# Tuning a minibinder against bacterial aspartate ammonia-lyase

The starting design is a helical minibinder of 81 residues, directed at a sequence from bacterial aspartate ammonia-lyase.

Target sequence: MRGRRHQTQWAGQFGVAHEMTRRGYLVAFTMGNAPNADLLCKSPKEQEFSLQVKSLRSKTYYLYQESLLDPNSDLYFVFVLVPEALLKPSEYFVLNSAQFQSIVKEENTMMKKAEKERGKPYAKFSPGISYRTLNRDEFRNAWHNLPS

Starting binder sequence: GFLAAIRRWLEAQFPGDEAIVADRKQMITEELRDAIEDAGAEEFGEATRVAEQHLRRIVPGMSEEDRQMLARAFAEYYRSQ

In silico complex, binder last:
């Protein structure tokens, strides 16, 4: 039996592939055979790039592996909200690597300031970024952040 | 129950940050449910072990005592669903 996590992950990937194909991108699924990419893509102007998809079904916290923070990466990101309600459309937040680095740094800065004000560290969580932080007009449906 | 226990733990970690506590509570709850579902853990003991291991992955800073207590509480909560 395939769990809800697998359903959400694939629904997100298929949704991204759908939106990109409509916009003239060629999209190939890696099926988990590439270490940091869910999709291998070619832009309308023939630029090749790799894309990581992260999916949630509620407006909480996207967990990611630290390896995705490589500042020399040409990796692109789409964070997807796949709603439980079947008639509600998915939401897409599209970022290049520099944008992802910037919002992670912003969140880390806020957390470090809060730790200093409280005088003790927070318990360590796996790396993540909140839906609230991603929910900006700069990223929402921002397919233009991908190579053209 | 689990929802009260995880909220109390999170409030101790993020005092005064109600939005962070709520988001982390929901995230942890969904992550543990998904882990148990993925494992097909039908028995209480198995569900507890799966929840404990998954908490170790997503909240490595949680103490062993808290992890064990919260994992058992979640397994009971999961069964009540």
């Amino acid at each position: 039996m395939r769990g809800r996590r697998h359903q959400t992950q694939w629904a997100g990937q298929f949704g991204v592939a759908h939106e990109m194909t409509r916009r003239g991108y060629l999209v190939a699924f890696t099926m988990g055979n590439a270490p940091n990419a869910d999709l291998l893509c070619k832009s309308p102007k023939e630029q090749e790039f790799s894309l990581q998809v992260k999916s949630l079904r509620s407006k909480t916290y996207y967990l990611y592996q630290e390896s995705l923070l490589d500042p020399n990466s040409d990796l692109y990101f789409v964070f997807v909200l796949v709603p439980e309600a079947l008639l509600k459309p998915s939401e897409y937040f599209v970022l290049n690597s520099a944008q992802f680095q910037s919002i992670v740094k912003e969140e880390n800065t806020m957390m470090k300031k809060a730790e200093k004000e409280r005088g003790k560290p927070y318990a360590k969580f796996s790396p993540g970024i909140s839906y609230r932080t991603l929910n900006r007009d700069e990223f929402r449906n921002a397919w233009h952040n991908l190579p053209s | 129950g689990f929802l009260a226990a995880i909220r109390r733990w999170l409030e101790a970690q993020f005092p005064g940050d109600e939005a962070i506590v709520a988001d982390r509570k929901q995230m942890i709850t969904e992550e543990l449910r998904d882990a148990i579902e993925d494992a097909g853990a039908e028995e209480f003991g198995e569900a507890t072990r799966v929840a404990e291991q998954h908490l170790r992955r997503i909240v490595p800073g949680m103490s062993e005592e808290d992890r064990q207590m919260l994992a058992r509480a979640f397994a009971e909560y999961y069964r009540s669903q």

The binder's second helix forms much of the interface. Its Arg24 and Met27 lie against target Tyr61, with Met27 also reaching target Leu63. Its acidic residues form salt bridges with target arginines: Asp23 with Arg132, Glu37 with Arg4, Glu31 and Asp38 with Arg5, and Asp34 with both Arg5 and Arg57. Elsewhere, binder Trp9, Phe14, Val59 and Pro60 gather around target Phe125, while binder Ile58 and Gly61 make backbone hydrogen bonds to target Ser126 and Lys124, respectively.

All structures and binding changes described here are computational predictions rather than experimental observations. Each mutant is compared with its parent, the best design up to that point.

## Arg7Glu + Arg33Glu

Arg7Glu + Arg33Glu is predicted to improve binding. Binder Arg33 holds a positive charge near target Arg4, and glutamate turns this likely repulsion into a salt bridge. Position 7, in the first helix, has no persistent contact with the target in either form. The charge reversal at 33 is thus the likelier cause, although the substitutions are not tested separately. Both are carried forward.

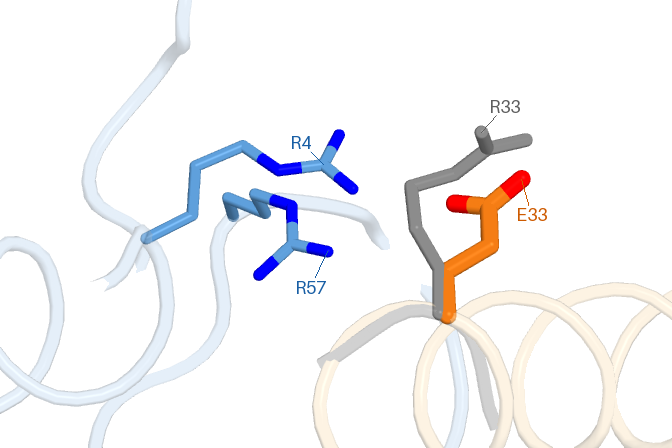
Arg33Glu beside target Arg4 and Arg57, with the old side chain in gray, the new one in orange and target residues in blue. Throughout, dashed lines are the polar contacts of just the one model drawn; a bond that most other predictions lack is treated as absent in the text.

## Asp38Trp

The Asp38Trp mutant scores below the parent. In the second helix, a salt bridge to target Arg5 gives way to contact between tryptophan and target His6. Binder Glu31 and Ile58 also lose touch with target Leu63. The new ring apparently cannot make up for these losses, and Asp38 stays.

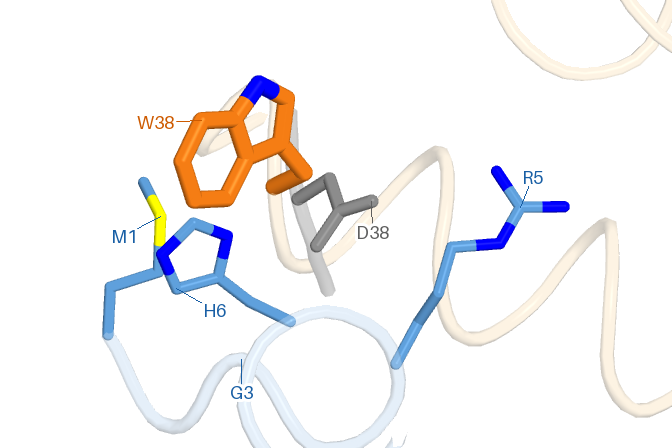
Asp38Trp with target Met1, Gly3, Arg5 and His6.

## Arg24Val

With Arg24Val, predicted binding improves. This second-helix arginine hydrogen bonds to target Tyr61 and rests against both Tyr61 and Phe125. Valine gives up the hydrogen bond but still touches both rings. Binder Leu10 now reaches Phe125 and binder Asp23 meets Tyr61, although Met27 leaves that tyrosine.

A compact nonpolar group may suit this aromatic surface better than a long, charged one that is costly to immobilize and remove from water. Val24 joins the parent.

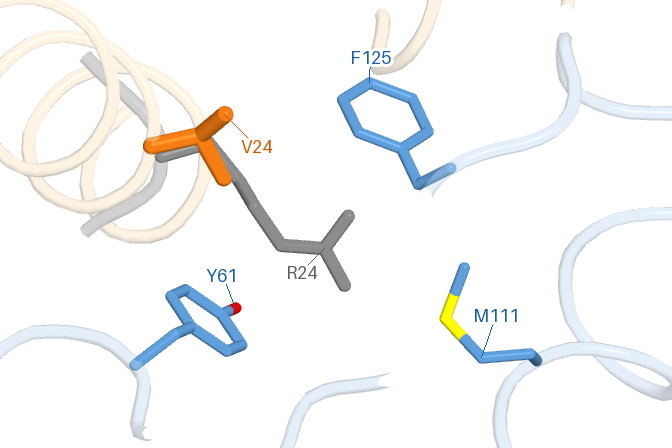
Arg24Val with target Tyr61, Met111 and Phe125.

## Phe14Leu + Ala19Gln

Phe14Leu + Ala19Gln scores above the parent. In the loop after the first helix, Leu14 keeps the contact with target Phe125 but gives up target Tyr122. Neighboring binder Pro15 settles against target Tyr122 and Met111, and Phe125 gains binder Gln13 as a partner while losing Val24. In the second helix, Gln19 lies against target Arg132, which alanine only grazes.

A better seated loop, the longer reach of glutamine, or both could explain the gain. This double mutant becomes the parent.

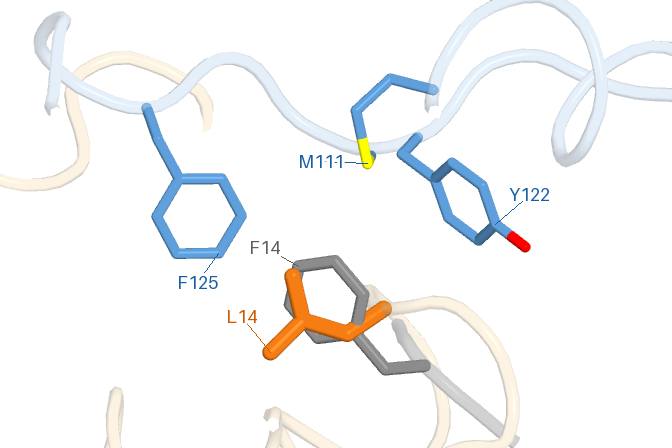
Phe14Leu with target Met111, Tyr122 and Phe125.

## Met27Ile

Met27Ile is predicted to impair binding severely. Methionine extends from the middle of the second helix to target Leu63, whereas isoleucine merely brushes target Leu56, Thr60 and Tyr61. Farther away, binder Gln13 and Leu14 come off target Phe125. Both side chains are hydrophobic, so shape is the probable cause: isoleucine branches near the backbone and lacks methionine's flexible reach. The parent keeps Met27.

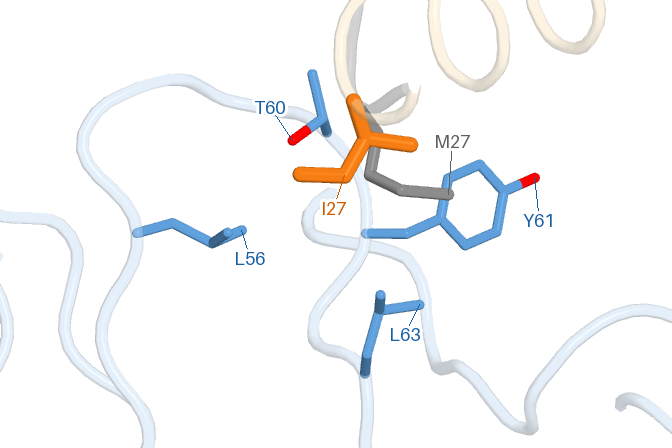
Met27Ile among target Leu56, Thr60, Tyr61 and Leu63.

## Asp38Arg

Asp38Arg scores below the parent and is set aside. The salt bridge to target Arg5 is replaced by a close approach of positive charges, and hydrogen bonds from binder Gln13, Gln26 and Glu31 to the target disappear. Since tryptophan also fares worse here, the negative charge of Asp38 seems to be what matters.

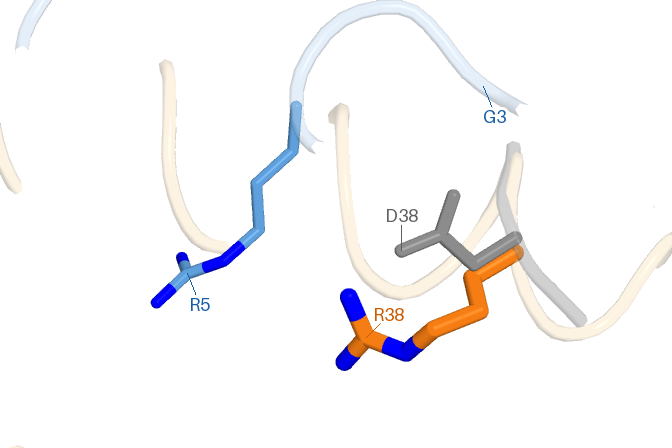
Asp38Arg with target Gly3 and Arg5.

## Gln26Met + Asp34Lys

The Gln26Met + Asp34Lys mutant scores far below the parent and is discarded. In the parent's second helix, Gln26 hydrogen bonds to target Ser58 and touches Thr60, while Asp34 lies against target Arg5 and pairs with target Arg57. The mutant cannot be placed reliably on the target, so its contacts are unknown. Lysine among arginines is plausibly repulsive, but the missing glutamine hydrogen bond may also contribute.

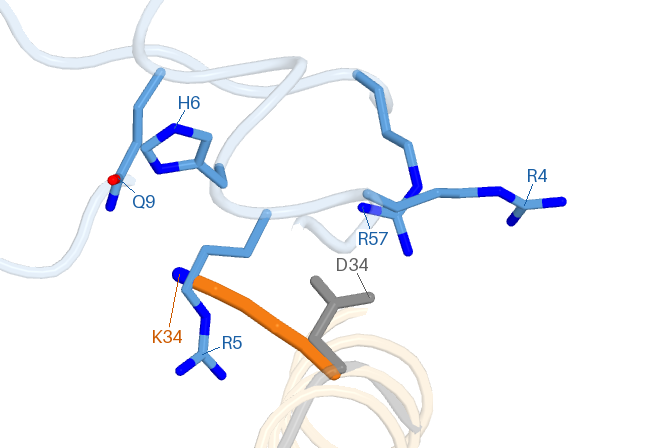
Asp34Lys, overlaid on the parent's pose, with target Arg4, Arg5, His6, Gln9 and Arg57.

## Arg57Trp

Arg57Trp leaves predicted binding about the same. The binder's Arg57, in the third helix, sits near the similarly charged target Arg5. Tryptophan removes that charge, contacts target Leu63 and makes a backbone hydrogen bond to target Ser126. These changes look favorable, and the contacts do not explain the lack of a gain. The parent is retained.

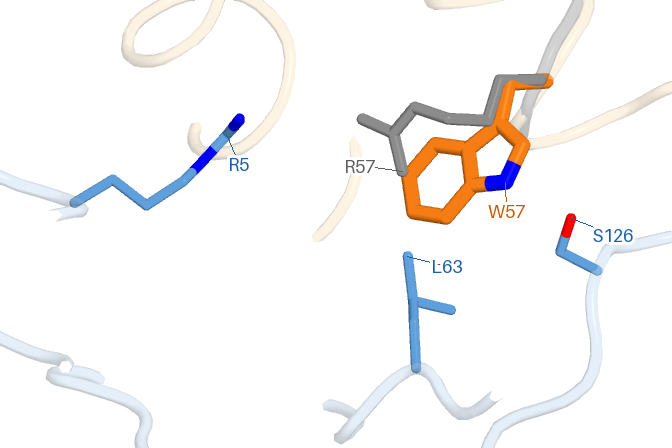
Binder Arg57Trp with target Arg5, Leu63 and Ser126.

## Gln19Ala + Val24Arg

Restoring two starting residues through Gln19Ala + Val24Arg is predicted to impair binding. Ala19 scarcely reaches target Arg132. Arg24 recovers its hydrogen bond to target Tyr61, but binder Asp23 loses contact with that ring, as does binder Gln13 with target Phe125. The result agrees with the earlier preference for valine at 24, though the contribution of position 19 cannot be separated. Gln19 and Val24 remain.

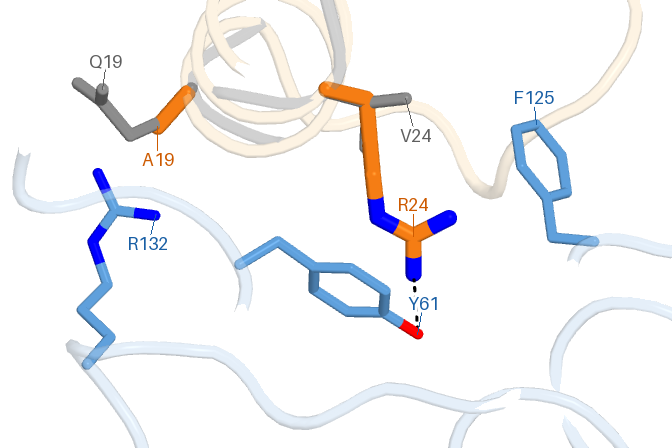
Val24Arg and Gln19Ala with target Tyr61, Phe125 and Arg132.

## Ile20Val + Ala35Arg

Ile20Val + Ala35Arg, both in the second helix, scores roughly level with the parent. Either residue at 20 only skims target Tyr61 and Arg132. Arg35 lies against target Arg5 despite their shared charge, and binder Glu31 loses its salt bridge there, while binder Glu37 gains a hydrogen bond to the backbone of target Arg4. Gains and losses may cancel. Neither substitution is adopted.

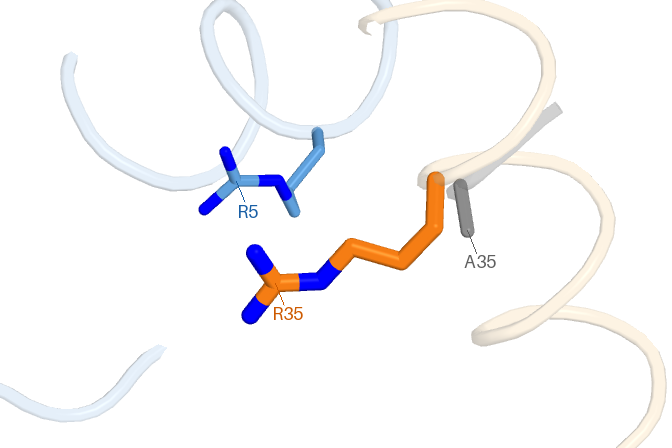
Ala35Arg beside target Arg5.

## Met27Trp

A large loss in predicted binding follows Met27Trp. Tryptophan keeps the contact with target Leu63 and adds Thr60 and Tyr61. However, binder Glu31 leaves Leu63, and binder Gln13 loses both its contact with target Phe125 and its hydrogen bond to target Ala123. The bulky ring probably makes its local contacts at the expense of the wider fit, and Met27 is kept.

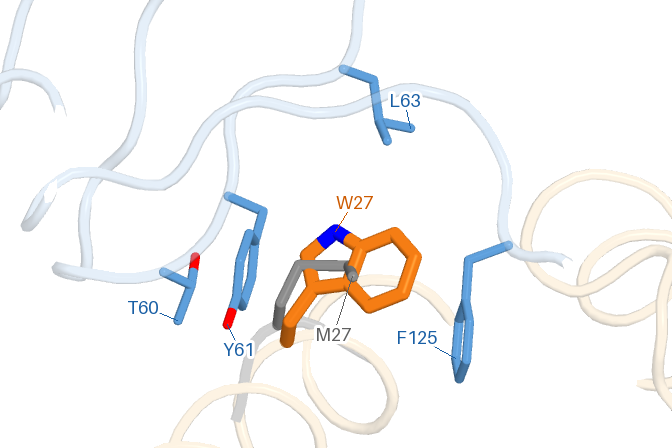
Met27Trp with target Thr60, Tyr61, Leu63 and Phe125.

## Glu30Asp + Ile58Gln

Glu30Asp + Ile58Gln scores far below the parent. The shorter acid in the second helix still hydrogen bonds to target Ser58, and Gln58 in the third helix preserves and adds to the hydrogen bonding with target Ser126. Despite some new contacts elsewhere, binder Gln26 loses its bond to Ser58, and Gln13 its bond to target Ala123 and its contact with Phe125. Shortening one side chain or making the other polar may shift the binder, but the contacts do not readily explain so large a drop. The parent stands.

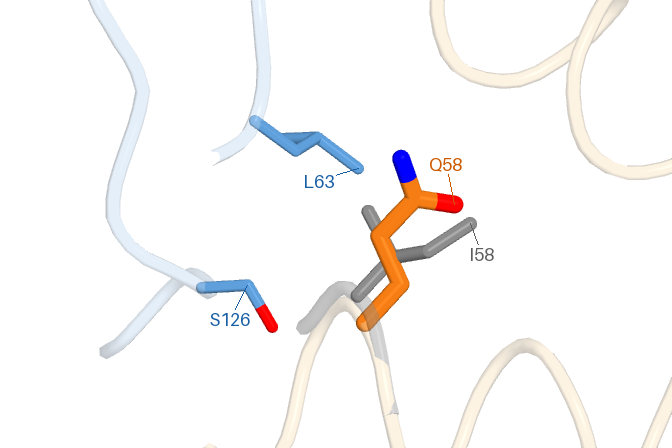
Ile58Gln with target Leu63 and Ser126.

## Gln13Val + Ile58Tyr

Gln13Val + Ile58Tyr is predicted to impair binding greatly. In the first helix, valine still touches target Ala123 and Phe125, but it has no amide to hydrogen bond with the Ala123 backbone. Tyr58 keeps the backbone bond to target Ser126 and meets target Leu63, which binder Glu31 no longer touches. The lost bond, valine's lower helix propensity or tyrosine's bulk could each contribute. Both substitutions are dropped.

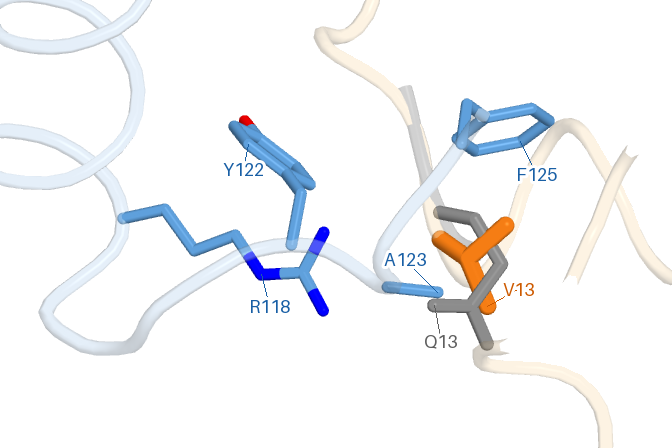
Gln13Val with target Arg118, Tyr122, Ala123 and Phe125.

## Met27Asp

Met27Asp scores far below the parent and is not kept. No dependable bound arrangement emerges, so any explanation is tentative. Aspartate is short and charged, and is unlikely to replace methionine's nonpolar contact with target Leu63. Together with the isoleucine and tryptophan mutants, this suggests that position 27 is sensitive to both shape and chemistry.

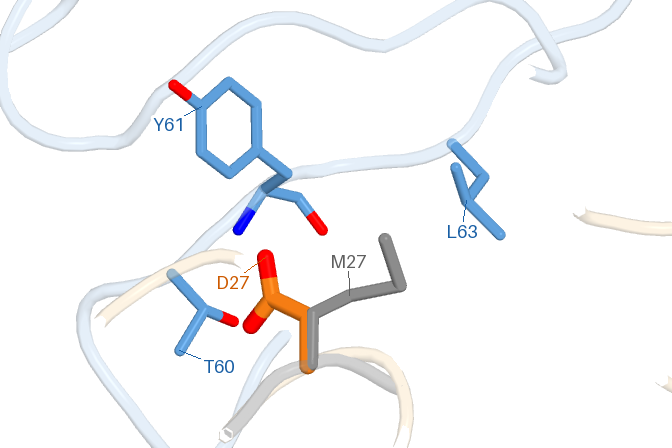
Met27Asp, overlaid on the parent's pose, with target Thr60, Tyr61 and Leu63.

## Asp34Ser + Ala35Leu

Predicted binding falls sharply with Asp34Ser + Ala35Leu. Serine stays against target Arg5 but cannot form the salt bridge to target Arg57, while leucine, like alanine, hardly reaches Arg5. Binder Glu31 also loses its backbone hydrogen bond to Arg5 and its contact with target Leu63. Removal of the acid is a likely cause, although an effect of leucine cannot be excluded. The parent is unchanged.

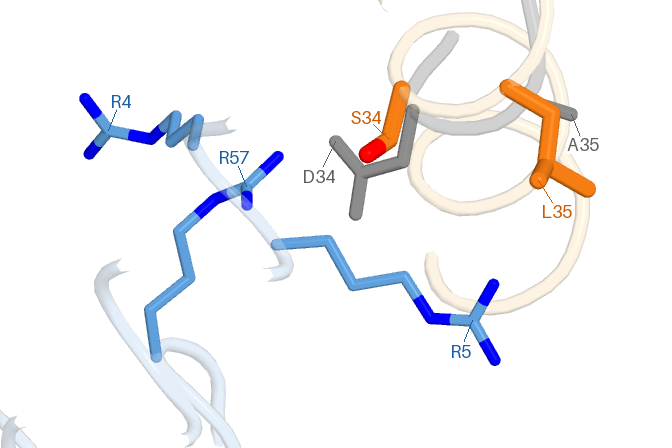
Asp34Ser and Ala35Leu with target Arg4, Arg5 and Arg57.

## Trp9Leu + Asp34Tyr

The Trp9Leu + Asp34Tyr mutant scores far below the parent. In the first helix, Trp9 spans target Ala123 and Phe125, whereas the smaller leucine makes no lasting contact. Tyr34 touches target Arg5 but gives up the salt bridge to target Arg57. Separate parts of the interface are disturbed, and either could account for the drop. Neither substitution is carried forward.

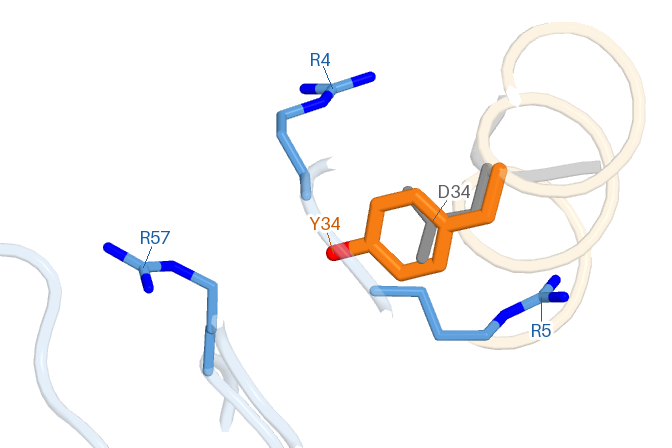
Asp34Tyr with target Arg4, Arg5 and Arg57.

## Arg7Glu + Phe14Leu + Ala19Gln + Arg24Val + Arg33Glu

The best design overall combines these five substitutions. It scores far above the starting design, and its interface is predicted with confidence. The salt bridge first seen between binder Glu33 and target Arg4 is not among its steady contacts, so an interaction that accompanies an early gain need not persist.

Final binder sequence: GFLAAIERWLEAQLPGDEQIVADVKQMITEELEDAIEDAGAEEFGEATRVAEQHLRRIVPGMSEEDRQMLARAFAEYYRSQ

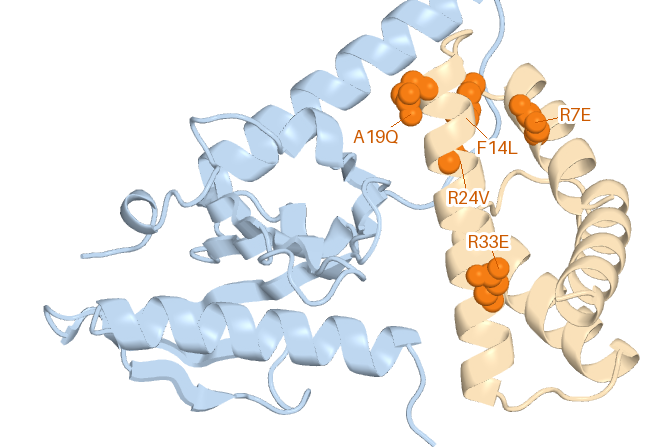
The whole final complex, with the target in pale blue, the binder in pale orange and the side chains that differ from the start as orange spheres.

## What this target wants from a binder

The predictions favor an acidic second helix facing the target's arginines. Binder Glu31 and Asp38 pair with target Arg5, Asp34 with target Arg57, and Asp23 with target Arg132. The evidence is most direct for Asp38, where both single substitutions score lower. Every mutant lacking Asp34 scores far lower, though each carries another change. Positive charge is best avoided at 38 and probably at 33 and 34, but appears tolerated at binder positions 35 and 57.

On the nonpolar surface, the predictions favor fit over size. Position 27 does best with flexible methionine against target Leu63, rather than a branched, bulky or charged replacement. Position 24 prefers compact valine to arginine beside target Tyr61, even at the cost of a hydrogen bond. Target Phe125 is surrounded by binder Trp9, Leu10, Gln13, Leu14, Val59 and Pro60, a largely hydrophobic group worth preserving.

Hydrogen bonds complete the modelled interface, from binder Gln13 to the backbone of target Ala123, from Gln26 and Glu30 to target Ser58, and from the backbones of Ile58 and Gly61 to target Ser126 and Lys124. On the less direct evidence of double mutants, the predictions favor keeping tryptophan at 9, long polar side chains at 13, 19, 26 and 30, and isoleucine rather than a polar or aromatic residue at 58.